# Minibinder design against a viral endonuclease I

Target, endonuclease I from a viral metagenome (possibly a single domain of it): MRFFSYFSKTKLFVSLLLSRNYNSITRVLPTKYYSIKTIKQYYYNNNIYYDLYNDFCNCSKECDLNNLNNLTTFSNLKYTKYNNLSAEHIFPQSFTKRYTKANKDMHNIVLTNYYTNNLRSNKKFAHAADKSTAQKFYVPCNYSRGTIARSLAYMKYSYPLLNLSNVIDKDIIMAWNELYPPTELEHKKNNIIFKYQGNKNIFIEDYKKLSTFIKNNYNL

Starting binder, 63 residues: MLTEEEKSTLKEIKNEYRDDQIEVIEALVVILSELISNSSISKEQKAKAKAIIAFLFRIAKKL

The site combined a nonpolar patch at target P160, L161 and L220 with a basic stretch spanning R98 to K101, the polar residues N23, N216 and N217, and an N-terminal region running from F7 to Y22. The starting binder met it mainly through its first helix, with additional contacts from the second.

All structures and outcomes here were computed, and nothing was measured at the bench. Mutations always refer to the binder, and each candidate was built on the running best and compared with it.

## 1. E5D, I31L, K48M and F57H

In a word, the prediction for E5D, I31L, K48M and F57H together was better, and this candidate became the running best. In the second helix, H57 kept the phenylalanine's packing against target L161 and L220 and added a hydrogen bond to the L220 backbone. A ring with polar nitrogens plausibly suited that spot, although no mutation was tested alone. L31 only grazed target L17, where isoleucine had packed, and positions 5 and 48 stayed off the interface. The pose shifted, giving up contacts with target F7, K11 and V14.

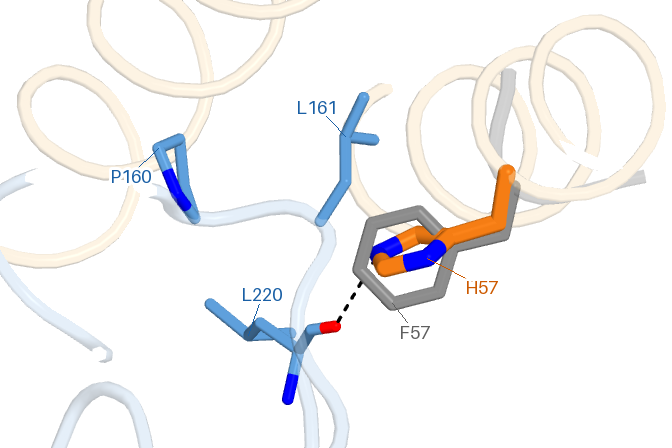
F57H beside target P160, L161 and L220, with the old side chain in gray, the new one in orange and target residues in blue. Each close-up shows one of several predicted models, with close polar atoms joined by dashes; the text follows the consensus of the predictions, so the two can differ.

## 2. N15D and I25L

Engineered into the running best, N15D and I25L tightened predicted binding, and both were carried forward. Position 15 had no lasting contact, while leucine at 25 packed against target L161 as isoleucine had. The binder resettled, with S33 hydrogen bonding to target N217 and H57 to the L161 backbone, and its R18 moved away from the like-charged target R98. The gain may have come from this overall fit.

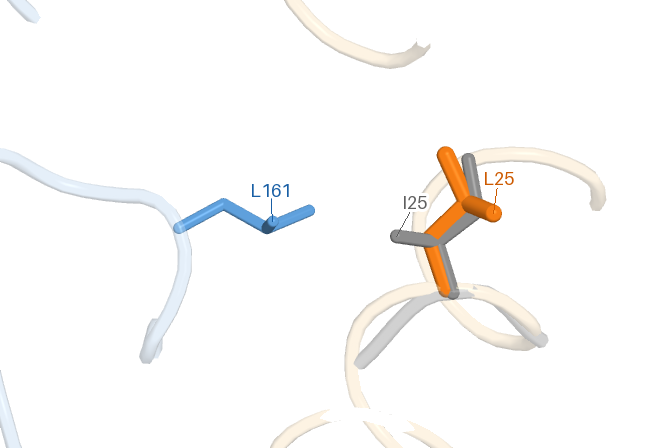
I25L next to target L161.

## 3. T9Q and L25V

As a result of T9Q and L25V, predicted affinity decreased. Position 9 lay outside the interface, and V25 still met target L161. Valine is shorter than leucine and less comfortable in a helix, so it may have filled the spot less well. Binder R18 also returned to the vicinity of target R98.

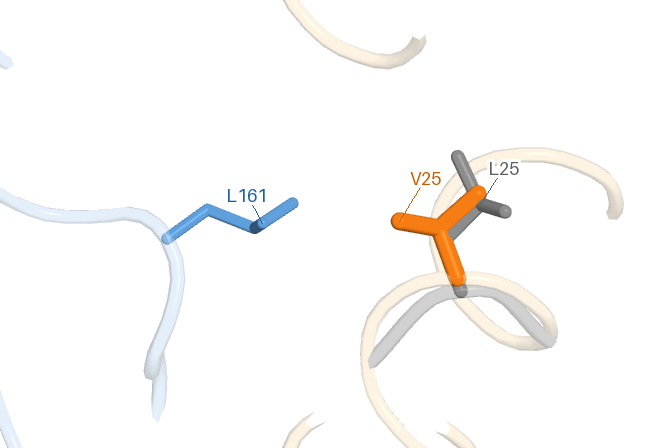
L25V next to target L161.

## 4. I22T and E34A

The I22T and E34A variant lost predicted affinity. Binder I22 had packed against target Y99 and L161, whereas the smaller, more polar threonine reached only Y99. A34 rested on target I25, replacing the glutamate's light contacts with target Y22, N23 and I25. Reduced nonpolar cover at position 22 was one possible cause, along with the loss of the bond between binder S33 and target N217.

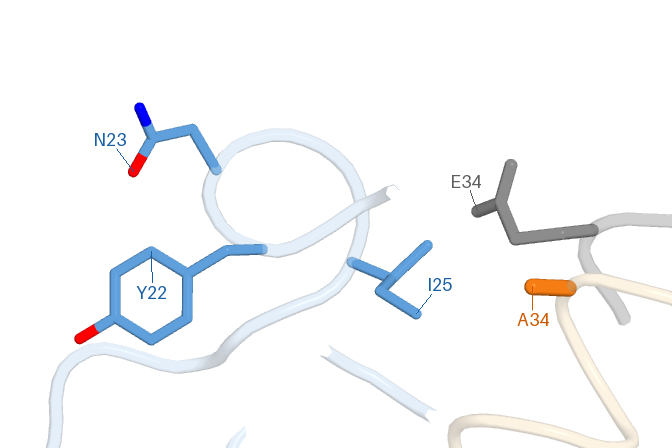
E34A with target Y22, N23 and I25.

## 5. D19S and V30L

The computed verdict on D19S with V30L was far worse. Binder D19 had hydrogen bonded to target T100, and serine held no lasting contact. L30 touched target Y22 and P160 as well as the valine's partner R27, but binder S33 lost its bond to target N217. Removing an acid from beside the basic stretch may have hurt, or leucine may have been too bulky for the middle of the interface.

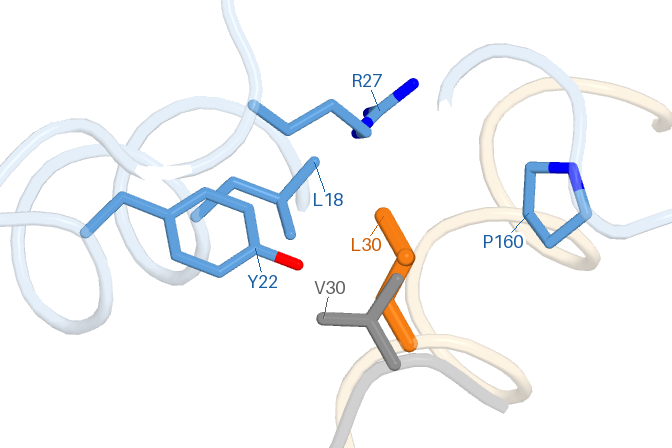
V30L among target L18, Y22, R27 and P160.

## 6. A27L and L31W

Introducing A27L and L31W loosened modelled binding. Neither position had a steady contact in the running best, and the larger replacements merely brushed the target, L27 at target R27 and W31 at target L16. The pose shifted and binder S33 again lost target N217. The extra bulk apparently disturbed the fit without burying much surface.

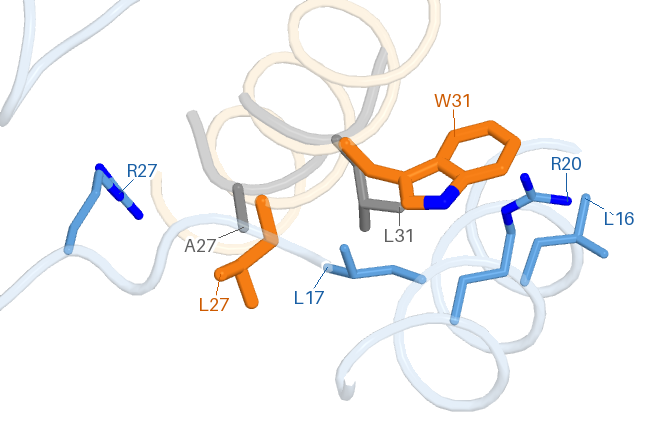
L31W and A27L near target L16, L17, R20 and R27.

## 7. I22W and V29Y

With I22W and V29Y, predicted affinity fell sharply. Binder I22 had lain against target Y99 and L161, and V29 against target P160. The variant could not be placed on the target with confidence, so its contacts were unknown. One or both large rings may have overfilled spaces that had held compact side chains.

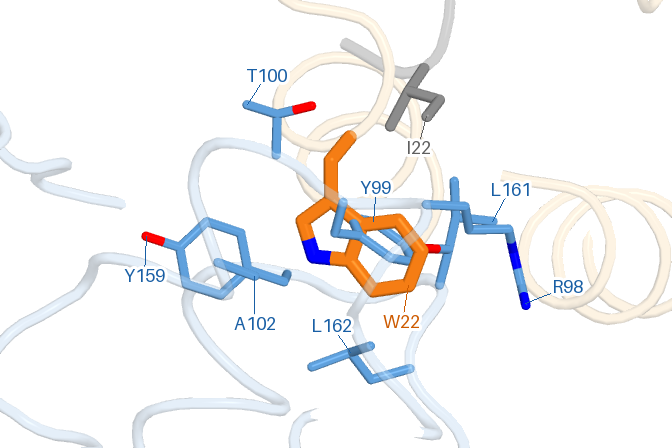
I22W laid onto the earlier pose, near target R98, Y99, Y159 and L161.

## 8. E23K and K61F

The E23K and K61F variant lost a great deal of predicted affinity. Binder E23 had formed a salt bridge with target K101, whereas K23 carried the same charge as that former partner and only grazed target V14. Position 61 brushed target R98 with either side chain, making the charge reversal the likelier cause. Binder V29 also lost target P160, and binder S33 lost target N217.

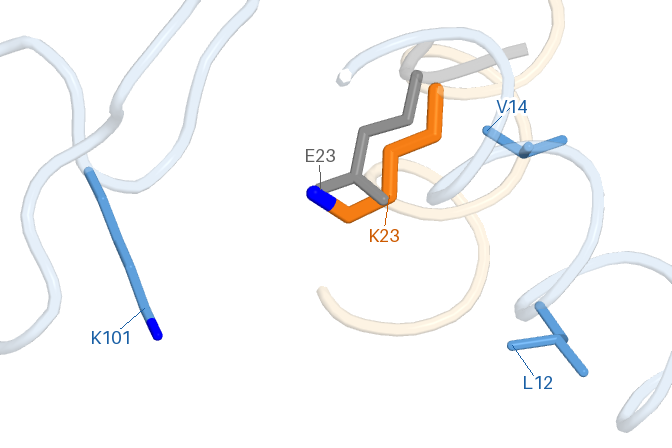
E23K with target L12, V14 and K101.

## 9. I22F and S37N

Summed up in a word, the prediction for I22F and S37N was better, and both joined the running best. F22 kept target Y99 and exchanged L161 for R98, where an aromatic ring can lie favorably against arginine. Binder S37 had scarcely reached target N216, but the longer asparagine packed against it and hydrogen bonded to its backbone and to target N23. Either mutation could have supplied the gain. Binder D19 also picked up target Y99, and binder R18 packed against target R98 despite their like charges.

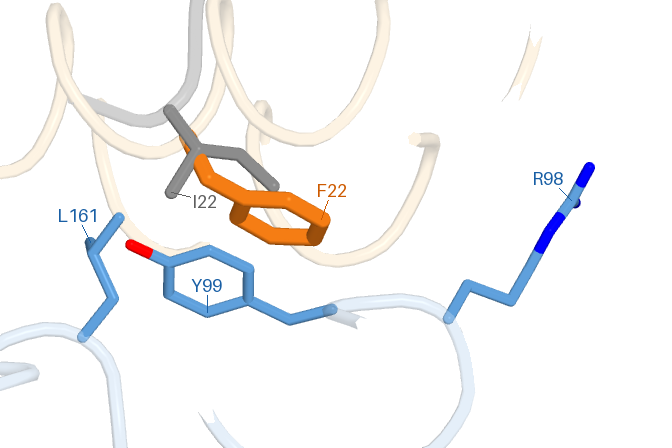
I22F with target R98, Y99 and L161.

## 10. E23H and A60E

Built into the running best, E23H and A60E weakened predicted binding. H23 gave up the salt bridge to target K101 and found no replacement. In the second helix, E60 traded the alanine's packing on target L161 for a salt bridge with target K97. The pose shifted, and binder D19 left target Y99 and T100 to pair with R98. The new charge pairs apparently did not make up for the contacts they displaced.

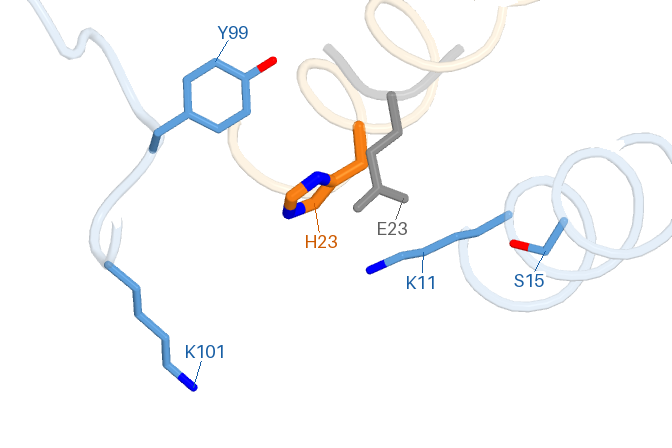
E23H with target K11, S15, Y99 and K101.

## 11. D19A and A60V

Following D19A and A60V, computed affinity dropped. Binder D19 had packed along target Y99, T100 and K101 and hydrogen bonded to the backbone of the last two. A carboxylate is well suited to accepting bonds from backbone amides, and alanine kept none of these contacts. V60 still packed against target L161, so the aspartate's removal was the more plausible cause, in line with candidate 5.

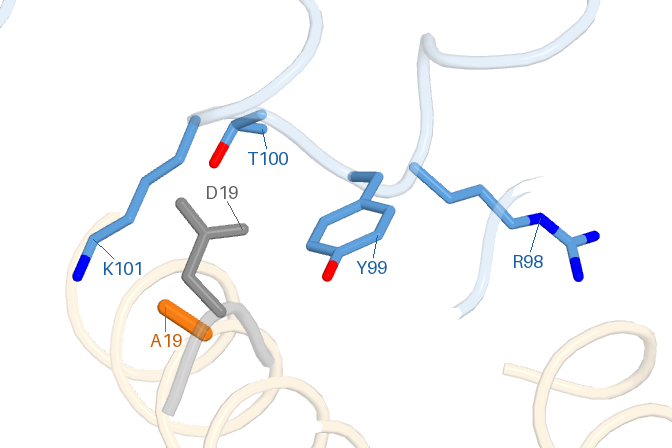
D19A beside target R98, Y99, T100 and K101.

## 12. E16A and R18K

The variant carrying E16A and R18K was predicted to lose much of its affinity. Binder R18 had packed against target R98, perhaps because flat guanidinium groups can stack despite their charge, and lysine made no lasting contact. Position 16, previously free, now packed against target L18, as did binder Y17. In this shifted pose, binder D19 lost target Y99 and T100, which may have been the main cost.

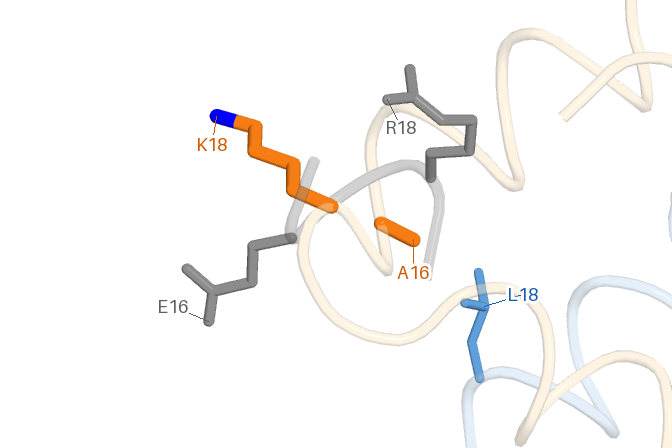
R18K and E16A with target L18.

## 13. E23W and I53A

For E23W with I53A, the predicted result was much worse. W23 packed against target V14, L18 and Y99 but could not keep the salt bridge to K101, and binder D19 came away from target Y99 and T100. In the second helix, A53 hardly reached target L220, which isoleucine had covered. Both ends of the interface lost contacts, so the cost could not be assigned to either mutation alone.

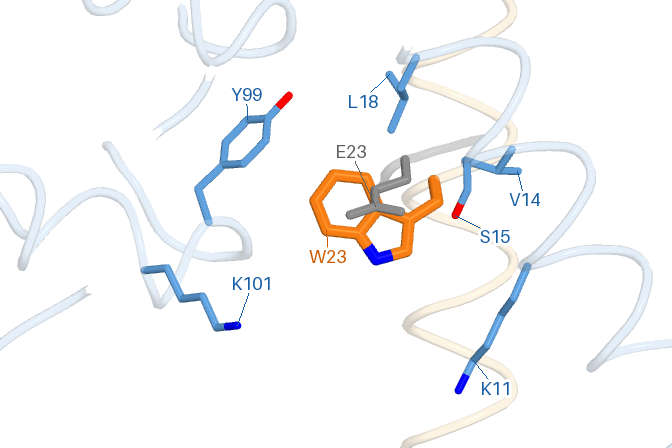
E23W among target V14, L18, Y99 and K101.

## 14. A27S and S33D

Added to the running best, A27S and S33D loosened predicted binding. Binder A27 had packed against target L18, while serine only skimmed target N21 and R27. Binder S33 had lightly touched target Y22, N217 and L220, and aspartate packed against L220 alone, a poor neighbor for a charge. As the pose shifted, binder V29 left target P160 and L161, and binder V30 left target Y22. The added polarity may have unsettled this nonpolar packing.

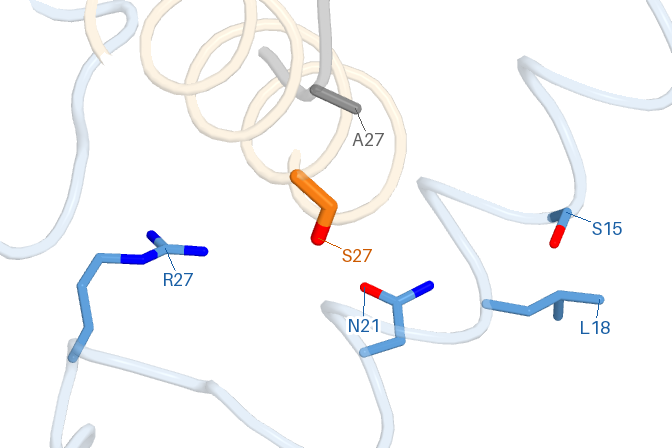
A27S with target S15, L18, N21 and R27.

## 15. I13K and E16A

After I13K and E16A, predicted affinity held about level, and the running best stayed as it was. Neither position had a steady target contact before or after. Binder N37 lost its hydrogen bond to target N23 at no evident cost. The tolerance of E16A here pointed toward R18K as the trouble in candidate 12, although neither was tested singly.

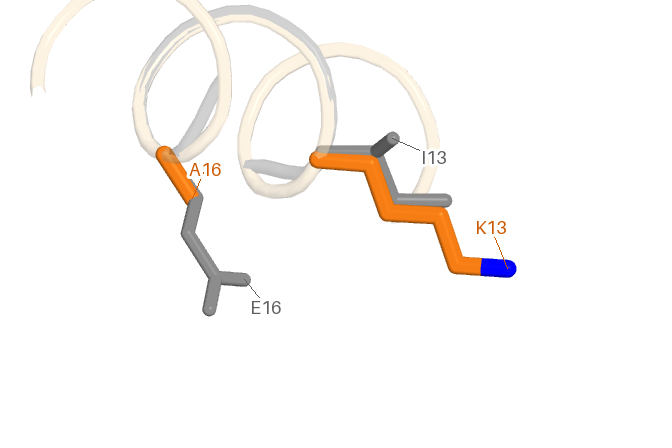
I13K and E16A, with no target residue close enough to be drawn.

## 16. D20E and E26D

The D20E and E26D variant gained predicted affinity and became the running best. The longer E20 packed against target F7 instead of K11. The shorter D26 gave up a salt bridge with target R27 and packing on target Y99 and L161. It kept the hydrogen bond to Y99 and packing on target Y159 and P160, and added a hydrogen bond to the L161 backbone. Aspartate's reach may have suited that loop better, though D20E could also have contributed. Binder N37 again lost its bond to target N23.

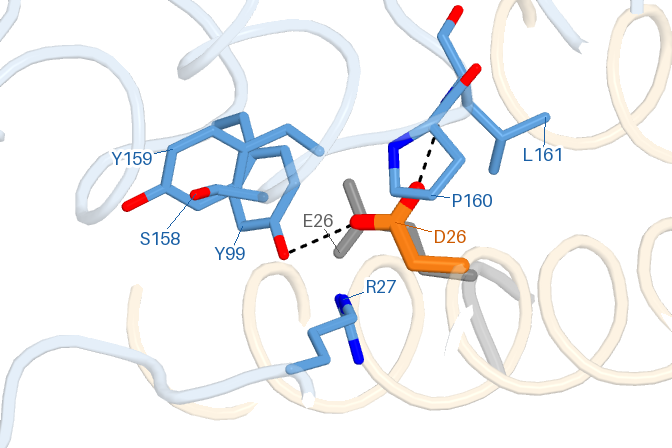
E26D with target R27, Y99, Y159, P160 and L161.

## 17. L25H and L63K

In short, L25H with L63K was predicted to be far worse. Binder L25 had packed against target L161, and the backbone of the terminal L63 had hydrogen bonded to target R98. Both contacts vanished, and the binder adopted a different pose. Histidine was probably a poor match for the nonpolar L161, while the new lysine may have been repelled by R98.

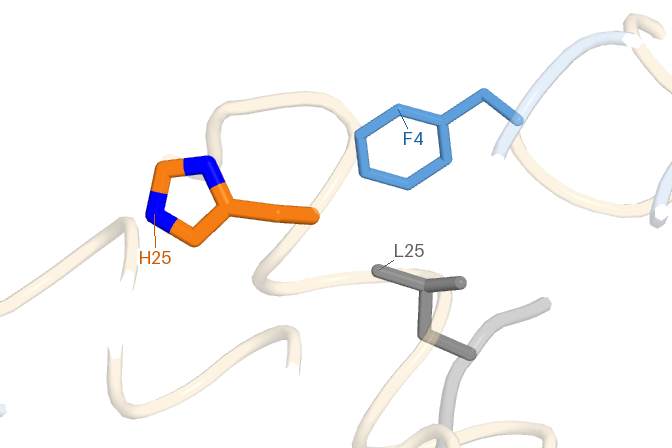
L25H with target F4.

## 18. I36V and N38D

Engineered into the running best, I36V and N38D roughly preserved predicted binding and were not kept. V36 still packed against target L220. Binder N38 had brushed target N23 and S24, whereas aspartate formed a salt bridge with target R20. The pose shifted, and binder V30 and E34 lost contacts with target Y22, so gains and losses may have cancelled. The bond from binder S33 to target N217 also disappeared, suggesting that its loss alone did not explain the earlier declines.

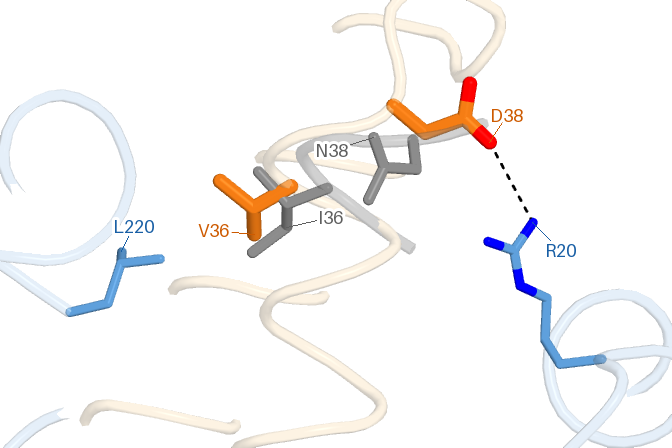
N38D and I36V with target R20 and L220.

## The final design

The overall best was candidate 16: MLTEDEKSTLKEIKDEYRDEQFEVLDALVVLLSELINNSSISKEQKAMAKAIIAFLHRIAKKL

It carried E5D, N15D, D20E, I22F, I25L, E26D, I31L, S37N, K48M and F57H. Its modelled interface was confident, and it was predicted to bind far better than the starting design.

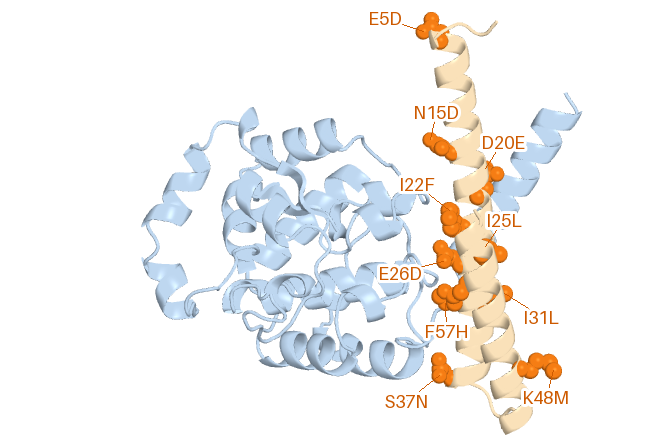
The final complex, with the target in pale blue, the binder in pale orange and side chains that differ from the start as orange spheres.

## What this target wanted from a binder

Because mutations always came in groups, preferences at single positions remained inferences. Along the target's basic stretch, the predictions favored acids at binder positions 19 and 23, with D19 bonding to the backbone of target T100 and K101 and E23 pairing with K101. Phenylalanine at 22 lay against target R98 and Y99, and arginine at 18 against R98.

Around target P160, L161 and L220, they favored small to medium nonpolar side chains: binder L25, V29, I53, A60 and either isoleucine or valine at 36. Polar groups fitted there when they could reach the target's backbone, as binder D26 and H57 did. Binder V30, S33, E34 and N37 completed the interface, with valine packing against target Y22 and the polar three hydrogen bonding around target N23, N216 and N217.

The predictions argued against removing the acids at 19 and 23, shortening 25 or 53, and putting a polar ring at 25 or a charge at 33 or 60. Extra bulk at 27 and 29 to 31 also appeared only in weaker candidates. New salt bridges or added packing brought no predicted gain when they displaced the contacts that held the first helix in place.